The target is a bacterial CENP-V/GFA domain-containing protein. Its binding site spans several strands and neighboring loops, mixing hydrophobic side chains with polar and charged ones.

Target sequence: MPSIEGGCLCGDVRYTTTAEPVVVALCHCTHCQRQSGAAYSVNVGVPKGALQFTRGRTQVYADTGGSGQPVYRHFCGRCGSPILSDVVARPTLDWVKAGTLDDTSWVRPTLALWCDSAQPWVEANDMPAGVQTFAQGPKAA

Starting minibinder, 87 residues: GKEVEAEVKPLETVTINFEGKDYKVMFAPMEFDKGTFLPGRVNGEIVPLQLESETDEEITFYYNIDKKVKLRVTLDKDGNLTASIYN

Backbone model:
Amino acid sequence: MPSIEGGCLCGDVRYTTTAEPVVVALCHCTHCQRQSGAAYSVNVGVPKGALQFTRGRTQVYADTGGSGQPVYRHFCGRCGSPILSDVVARPTLDWVKAGTLDDTSWVRPTLALWCDSAQPWVEANDMPAGVQTFAQGPKAA
Amino acid sequence: GKEVEAEVKPLETVTINFEGKDYKVMFAPMEFDKGTFLPGRVNGEIVPLQLESETDEEITFYYNIDKKVKLRVTLDKDGNLTASIYN
Repeated sequence: MPSIEGGCLCGDVRYTTTAEPVVVALCHCTHCQRQSGAAYSVNVGVPKGALQFTRGRTQVYADTGGSGQPVYRHFCGRCGSPILSDVVARPTLDWVKAGTLDDTSWVRPTLALWCDSAQPWVEANDMPAGVQTFAQGPKAA
Repeated sequence: GKEVEAEVKPLETVTINFEGKDYKVMFAPMEFDKGTFLPGRVNGEIVPLQLESETDEEITFYYNIDKKVKLRVTLDKDGNLTASIYN
């Protein structure tokens, strides 16, 4: 498996992984909207701990998820780029922000979470075919 | 048609040989209040497994690998995954 590489806007934070992504998810929760400044985040699920930082280090915002468990939001301290979310309630995966990937040609969402929080203009026609939608997030593992 | 199955652990990559071809599969079940979603990969591609049936005992998903070869994945209530490749 070729490595997956990416980084923040300014170049201070870079990462790599050889782990295979298992899911690409849209998240409409209001915390993702605020952190991204967009209508939703696009998240690549990789096995927990698989992302290796090859340059710099992220800063972390300790957030709280819908389960009451922490969500650690990693971002670049210089440019603000969100890099990954460590969702404690989901201990098997880390969620890489797809917009920070060097190569996005393989990115195809199959899952949409927190659709009850979606902005009203985001309709079914704005999602790729085959995306399965959920009103809220997954249960704690 | 012919069918070959294997037990698969979550996030474990397993190779299933079916009619002389290798199929690498990996799955990571996700539970929701209403339903289960099954992320998966087949031969290096993220695939959108679709719900086929759901009972109190098990949930079955499917994916058409190509026009002839199909994938079925069964998740039982104990969390065990069984993947079947068939035609």

All structures and binding outcomes are computed estimates, and none has been tested by experiment. The starting binder lies across the target's Glu20–Val23 segment and an adjacent surface that includes Arg90, Leu111 and Phe134. Each trial mutates the running best, initially this design, and mutations carry forward only where stated.

Trial 1 makes Lys34→Ile/Phe37→Leu. The binder's loop residue Lys34 grazes target Phe134, while its strand residue Phe37 rests on target Thr110, Leu111, Gln132 and Phe134. Under these mutations, predicted binding is essentially unaffected. Ile34 settles against target Phe134, but the smaller Leu37 reaches only Leu111 and Phe134, so gain and loss may cancel.

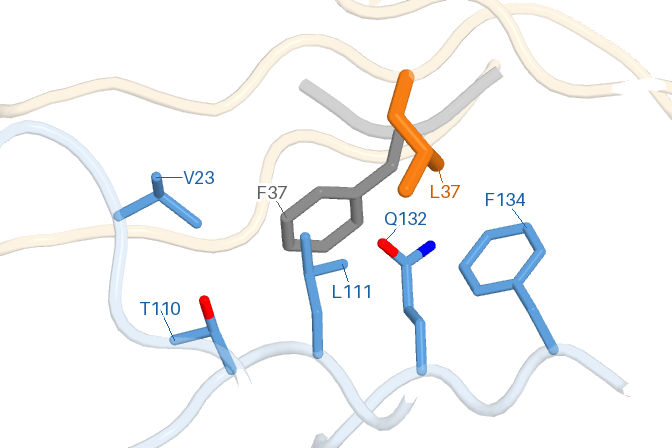
Phe37→Leu, with the old side chain gray, the new one orange, and target residues, including Leu111 and Phe134, blue. Here and below, any dashes link polar atoms that lie close in one sampled model; the discussion ignores those that don't recur across predictions.

Trial 2 changes two strand positions with Glu31→Ile/Pro48→Tyr. Glu31 shares a backbone hydrogen bond with target Lys139, and Pro48 lightly contacts target Thr110 and Gly130. The variant loses much of its predicted affinity. It cannot be placed reliably on the target, leaving the cause unresolved.

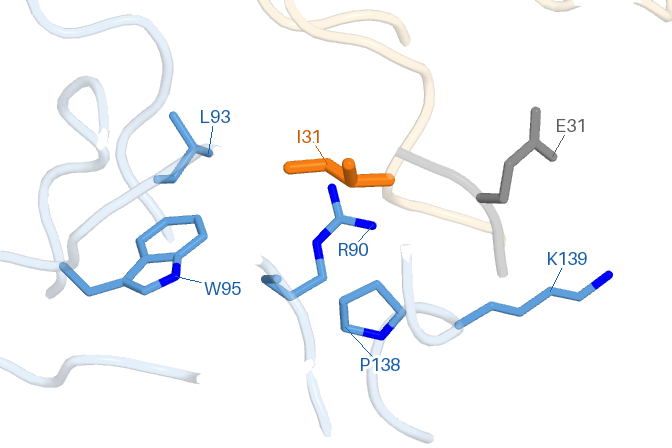
Glu31→Ile, overlaid on the earlier pose, near target Arg90, Pro138 and Lys139.

For trial 3, consider Met30→Leu/Arg41→Glu, both on strands. Met30 contacts target Arg90, Trp95, Leu111 and Pro138. Arg41 forms a salt bridge with target Glu20 and a hydrogen bond to the Pro21 backbone. Relative to the running best, predicted affinity is sharply lowered. No dependable complex emerges, but repulsion between the new glutamate and target Glu20 could contribute.

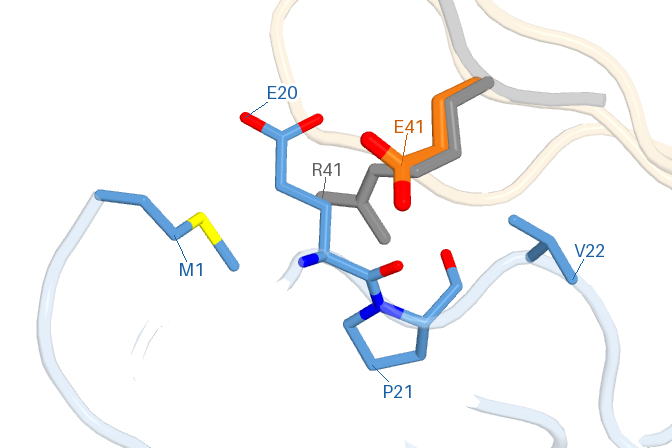
Arg41→Glu, overlaid on the earlier pose, near target Glu20 and Pro21.

Trial 4, Ala28→Ile/Arg41→Met, replaces the same arginine along with a loop alanine lying against target Val22. In summary, the prediction is a large setback, with no clear binding mode. Methionine cannot form the salt bridge to target Glu20, and isoleucine may crowd Val22, so either mutation could be responsible.

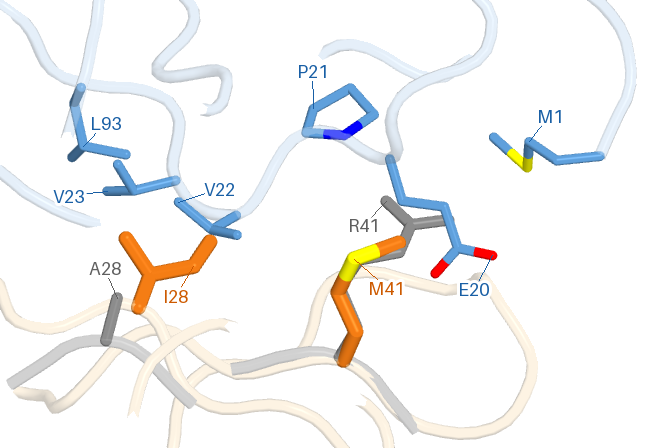
Arg41→Met and Ala28→Ile, overlaid on the earlier pose, near target Glu20 and Val22.

Trial 5 makes Lys34→Glu/Phe37→Tyr, revisiting the lysine near target Phe134 and the ring that covers target Thr110, Leu111, Gln132 and Phe134. Under this pair, modeled binding is better, and both mutations carry forward. Tyr37 retains most of the ring's packing and hydrogen-bonds to target Thr110, including its backbone. Glu34 contacts target Phe134 and hydrogen-bonds to the Ala135 backbone. Adding polar bonds while preserving the aromatic ring plausibly explains the gain, although neither mutation is tested alone.

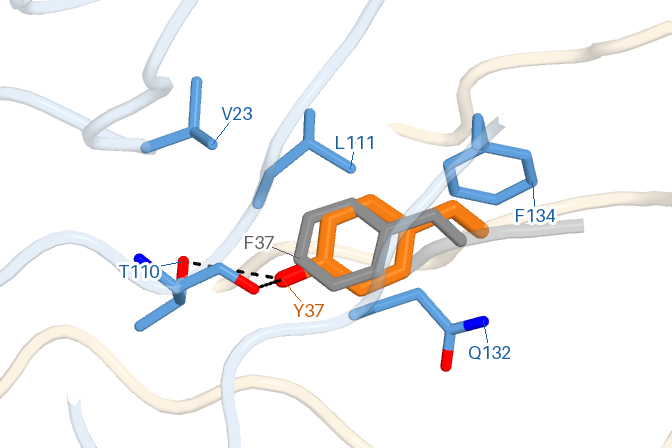
Phe37→Tyr beside target Thr110, Leu111, Gln132 and Phe134.

Trial 6 makes Asp33→Glu/Tyr37→Met/Gly40→Leu. Tyr37 bonds to target Thr110, while loop residue Asp33 and strand residue Gly40 only skim target Lys139 and Val22, respectively. The variant is predicted to lose considerable affinity, and its placement is uncertain. Loss of the tyrosine's ring and hydroxyl, or crowding at binder position 40, may be the cause.

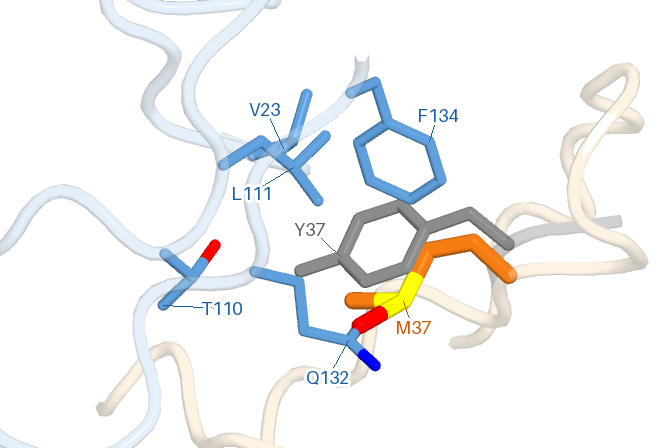
Tyr37→Met beside target Thr110, Gln132 and Phe134.

For trial 7, consider Met26→Tyr/Asp33→Trp. Met26 extends from a strand onto target Val22, and Asp33 sits at the fringe of target Lys139. Expected affinity is lowered relative to the running best. The bulky rings may fit poorly, but there is no trustworthy pose to confirm this.

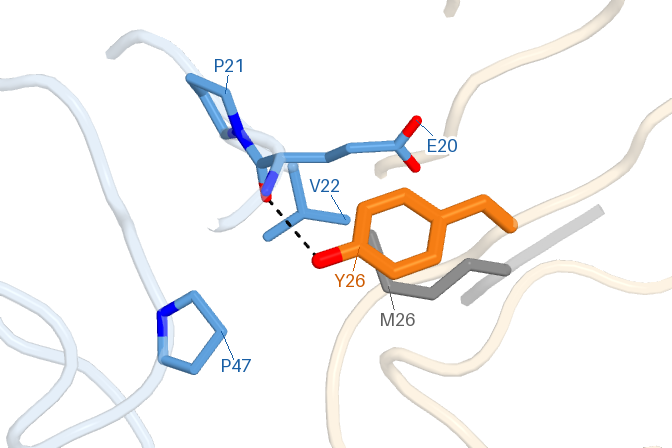
Met26→Tyr beside target Glu20, Val22 and Pro47.

Trial 8 makes Glu34→Tyr/Ile46→Val. Glu34 engages target Phe134 and Ala135, and strand residue Ile46 lies against target Pro21 and Val22. The computed result is a major setback, without a settled binding geometry. Tyrosine may forfeit the hydrogen bond to target Ala135, and the shorter valine may leave a packing gap.

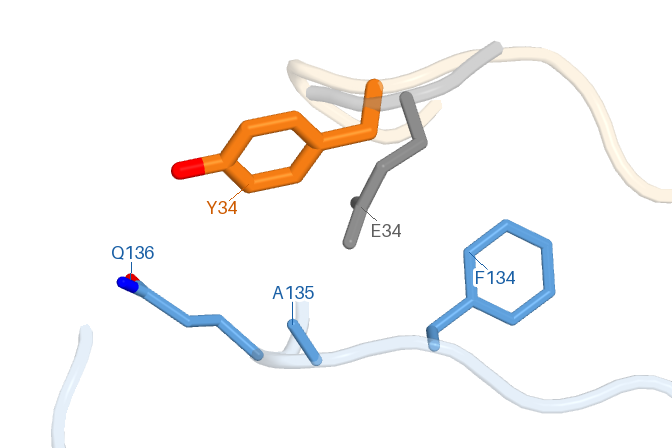
Glu34→Tyr, overlaid on the earlier pose, near target Phe134, Ala135 and Gln136.

Trial 9 makes Phe32→Tyr/Gly40→Ile. Strand residue Phe32 nestles among target Arg90, Leu111, Leu113, Phe134 and Gly137, while Gly40 just reaches target Val22. Under these mutations, predicted binding is far worse, and no reliable complex forms in the model. A hydroxyl may be costly in this largely nonpolar pocket, or isoleucine may not fit the glycine's space.

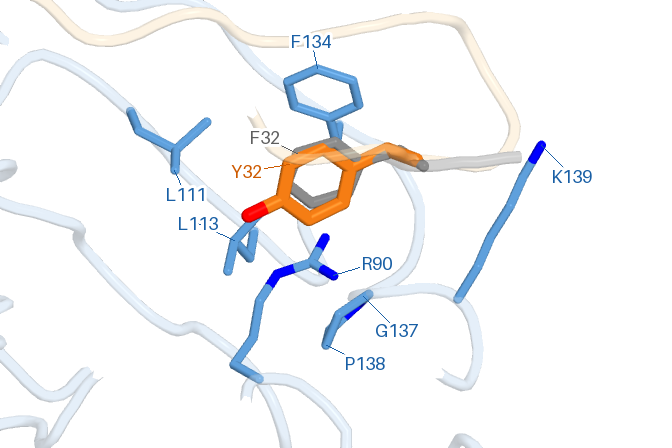
Phe32→Tyr among target Leu111, Leu113 and Phe134.

Trial 10 makes Lys24→Arg/Pro48→Leu, both on strands. Lys24 has no persistent target contact, and Pro48 now rests on target Thr110. The variant gains substantially in predicted affinity and becomes the running best. Arg24 forms a salt bridge with target Glu20, and Leu48 covers target Leu111 and Gln132. Elsewhere, binder Thr13 hydrogen-bonds to target Glu20, and binder Ile46 meets target Trp106. Arginine's broad charged group and leucine's longer nonpolar reach may secure separate parts of the site.

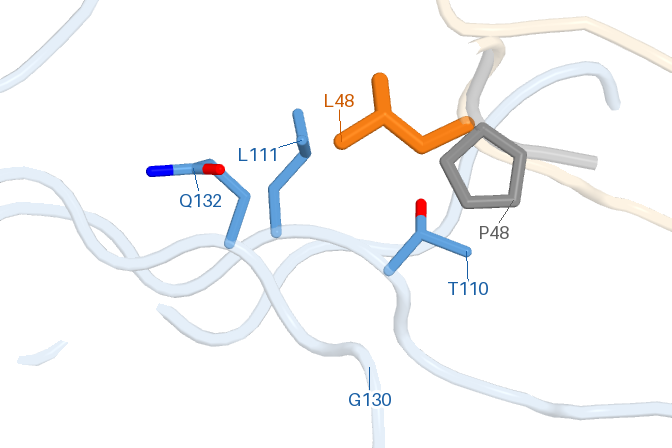
Pro48→Leu beside target Thr110, Leu111 and Gln132.

For trial 11, consider Phe32→Leu/Leu48→Pro. Phe32 contacts target Leu113, Phe134, Gly137 and Pro138, and Leu48 contacts target Leu111 and Gln132. Against the running best, computed affinity is greatly lowered. Leu32 misses target Pro138, Pro48 falls back to target Thr110, and binder Ile46 loses target Trp106. Thinner hydrophobic packing apparently outweighs new hydrogen bonds from the binder's backbone to target Arg90 and Gly137.

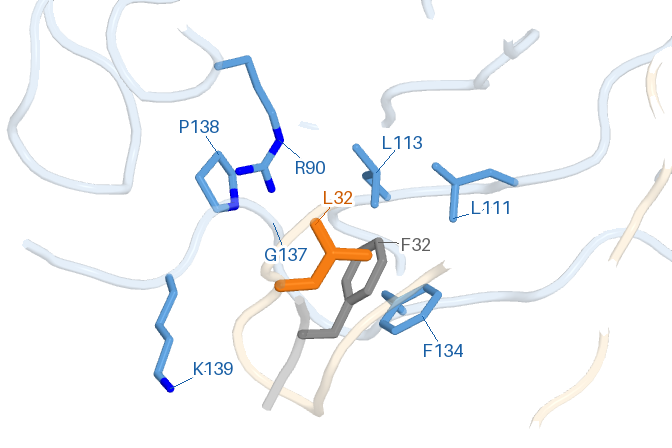
Phe32→Leu among target Leu113, Phe134 and Pro138.

Trial 12 makes Asp33→Trp/Pro39→Arg. Asp33 is in marginal contact with target Lys139, and strand residue Pro39 sits on target Val23. The predicted outcome is a severe setback, with the binder's position undetermined. A long, charged arginine probably suits the valine surface poorly, although the tryptophan, shared with trial 7, is also suspect.

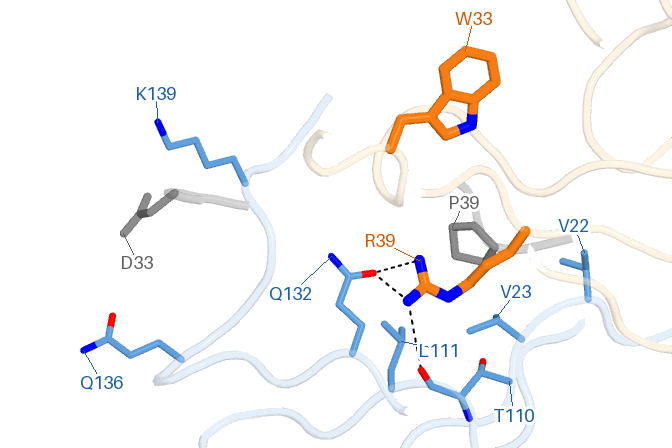
Pro39→Arg and Asp33→Trp with target Val23, Leu111 and Lys139.

Trial 13 makes Arg24→Lys/Phe32→Asp. Arg24 pairs with target Glu20, and Phe32 occupies the pocket beside target Leu113 and Phe134. Under this pair, modeled binding is worse. Lys24 finds no stable partner, while Asp32 forms a salt bridge with target Arg90 and keeps only Pro138 from the ring's former contacts. The new charge pair seems insufficient to replace both the old one and the aromatic packing.

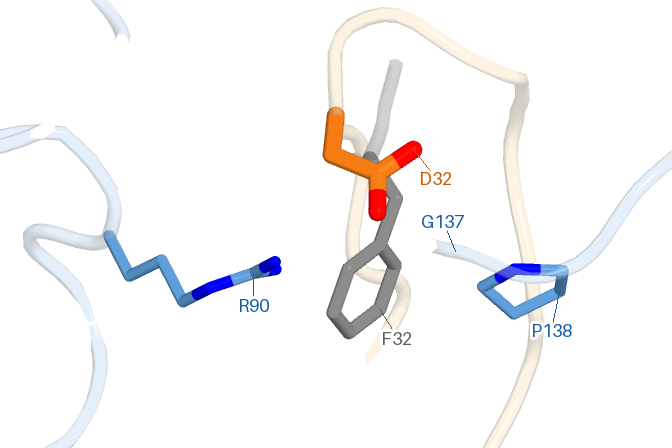
Phe32→Asp, with the old binder overlaid on the new pose, near target Arg90, Gly137 and Pro138.

Trial 14 makes Leu11→Tyr/Glu31→Tyr/Phe32→Val. Loop residue Leu11 touches target Thr92 and Leu93, Glu31 pairs with the backbone of target Lys139, and Phe32 fills its pocket. The variant suffers a large loss of predicted affinity. The binder shifts, and Tyr11 contacts target Val22, Pro47 and Leu93 and bonds to the Thr92 backbone. However, Tyr31 and Val32 lose the former contacts at their positions, and binder Arg24 separates from target Glu20. A local gain thus appears to come at the expense of several anchors.

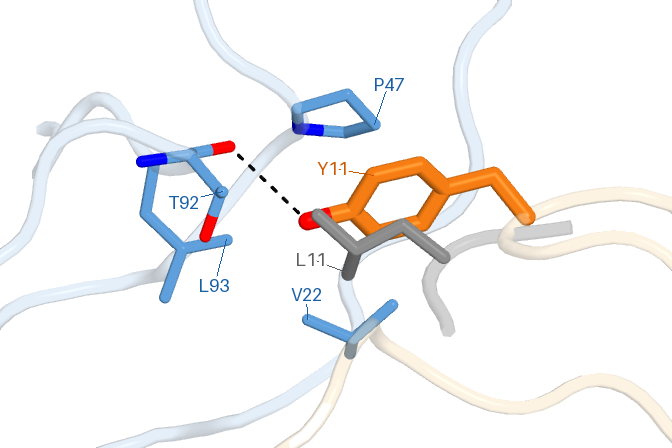
Leu11→Tyr beside target Val22, Pro47, Thr92 and Leu93.

For trial 15, consider Leu51→Lys/Asp66→Asn, at strand and loop positions with no lasting target contact. Predicted affinity is neither appreciably raised nor lowered. The new residues also stay clear of the target, which probably explains the tolerance.

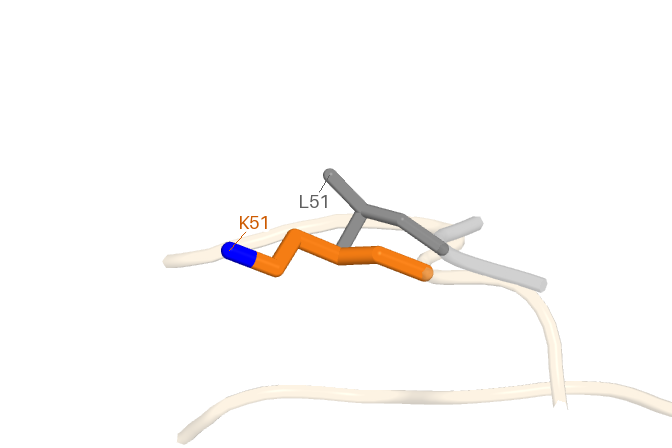
Leu51→Lys, with no target residue close enough to draw.

Trial 16 changes three strand positions with Gly40→Ala/Arg41→Asn/Glu45→Val. Gly40 grazes target Val22, Arg41 lies on target Glu20 and Pro21 and bonds to the latter's backbone, and Glu45 has no regular target partner. The prediction is an improvement, and all three carry forward. Ala40 makes a backbone-to-backbone hydrogen bond with target Val22. Asn41 hydrogen-bonds to target Glu20 and the Pro21 backbone, while Val45 only brushes target Arg108. Individual effects are not separated, but alanine may fit where leucine and isoleucine are too large. With binder Arg24 now supplying the salt bridge, a neutral hydrogen-bond donor may suffice at position 41, a role that glutamate and methionine cannot fill.

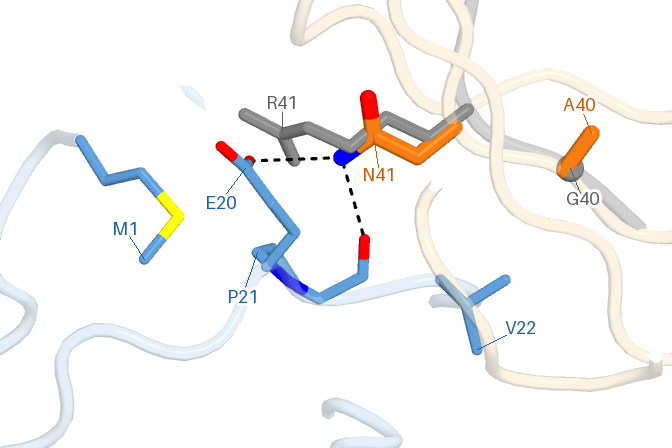
Arg41→Asn and Gly40→Ala beside target Glu20, Pro21 and Val22.

Trial 17 makes Asp22→Glu/Phe32→Met/Leu48→Pro. The binder's strand residue Asp22 lacks a consistent target contact, Phe32 sits by target Phe134 and Pro138, and Leu48 covers target Leu111 and Gln132. Under these mutations, expected binding is worse. Met32 stays in the pocket but misses target Pro138, and neither Glu22 nor Pro48 engages the target steadily. Binder Ala40 also loses its bond to target Val22. As in trial 11, reduced packing is a likely factor.

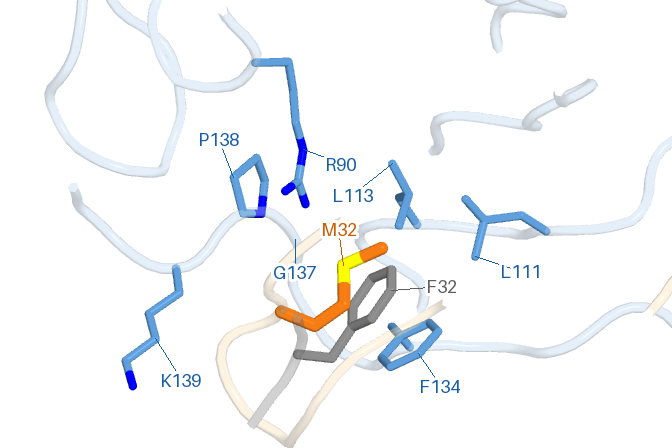
Phe32→Met among target Leu111, Leu113, Phe134 and Pro138.

The overall best design comes from trial 16 and carries Lys24→Arg/Lys34→Glu/Phe37→Tyr/Gly40→Ala/Arg41→Asn/Glu45→Val/Pro48→Leu. It is predicted to bind far better than the starting design, through a confidently modeled interface.

Final sequence: GKEVEAEVKPLETVTINFEGKDYRVMFAPMEFDEGTYLPANVNGVIVLLQLESETDEEITFYYNIDKKVKLRVTLDKDGNLTASIYN

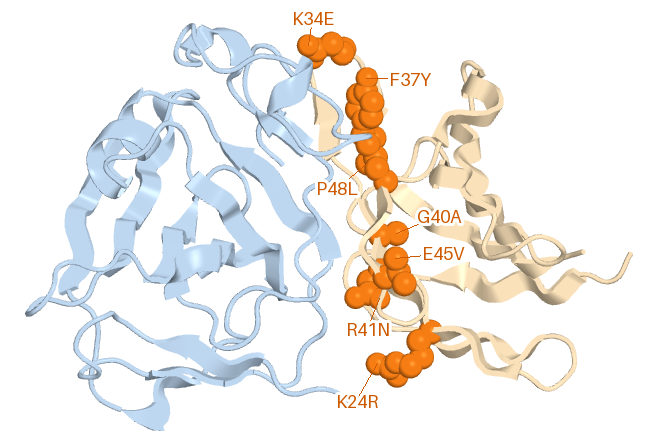
The final complex, with the target pale blue, the binder pale orange, and side chains that differ from the start as orange spheres.

Against this target, the predictions favor broad hydrophobic packing alongside well-placed polar bonds. Binder Met30 lies against target Trp95, Leu111 and Pro138, binder Phe32 fills the pocket by target Leu113 and Phe134, and binder Leu48 covers target Leu111 and Gln132. An aromatic ring is favored at binder position 37, where tyrosine rests on target Gln132 and Phe134, although its bonds to Thr110 do not appear in the final model.

Along target Glu20–Val23, the favored binder offers arginine at 24 for the salt bridge, a small residue at 40 for backbone pairing, and a hydrogen-bond donor at 41. Its Leu11, Met26, Ala28, Pro39 and Ile46 supply the surrounding nonpolar contacts, while across the site its Glu31 backbone holds target Lys139. The predictions argue against replacing binder Phe32, restoring proline at 48, or placing bulky residues at 40, tryptophan at 33 or negative charge at 41. Because every trial combines mutations, these single-position preferences remain inferences.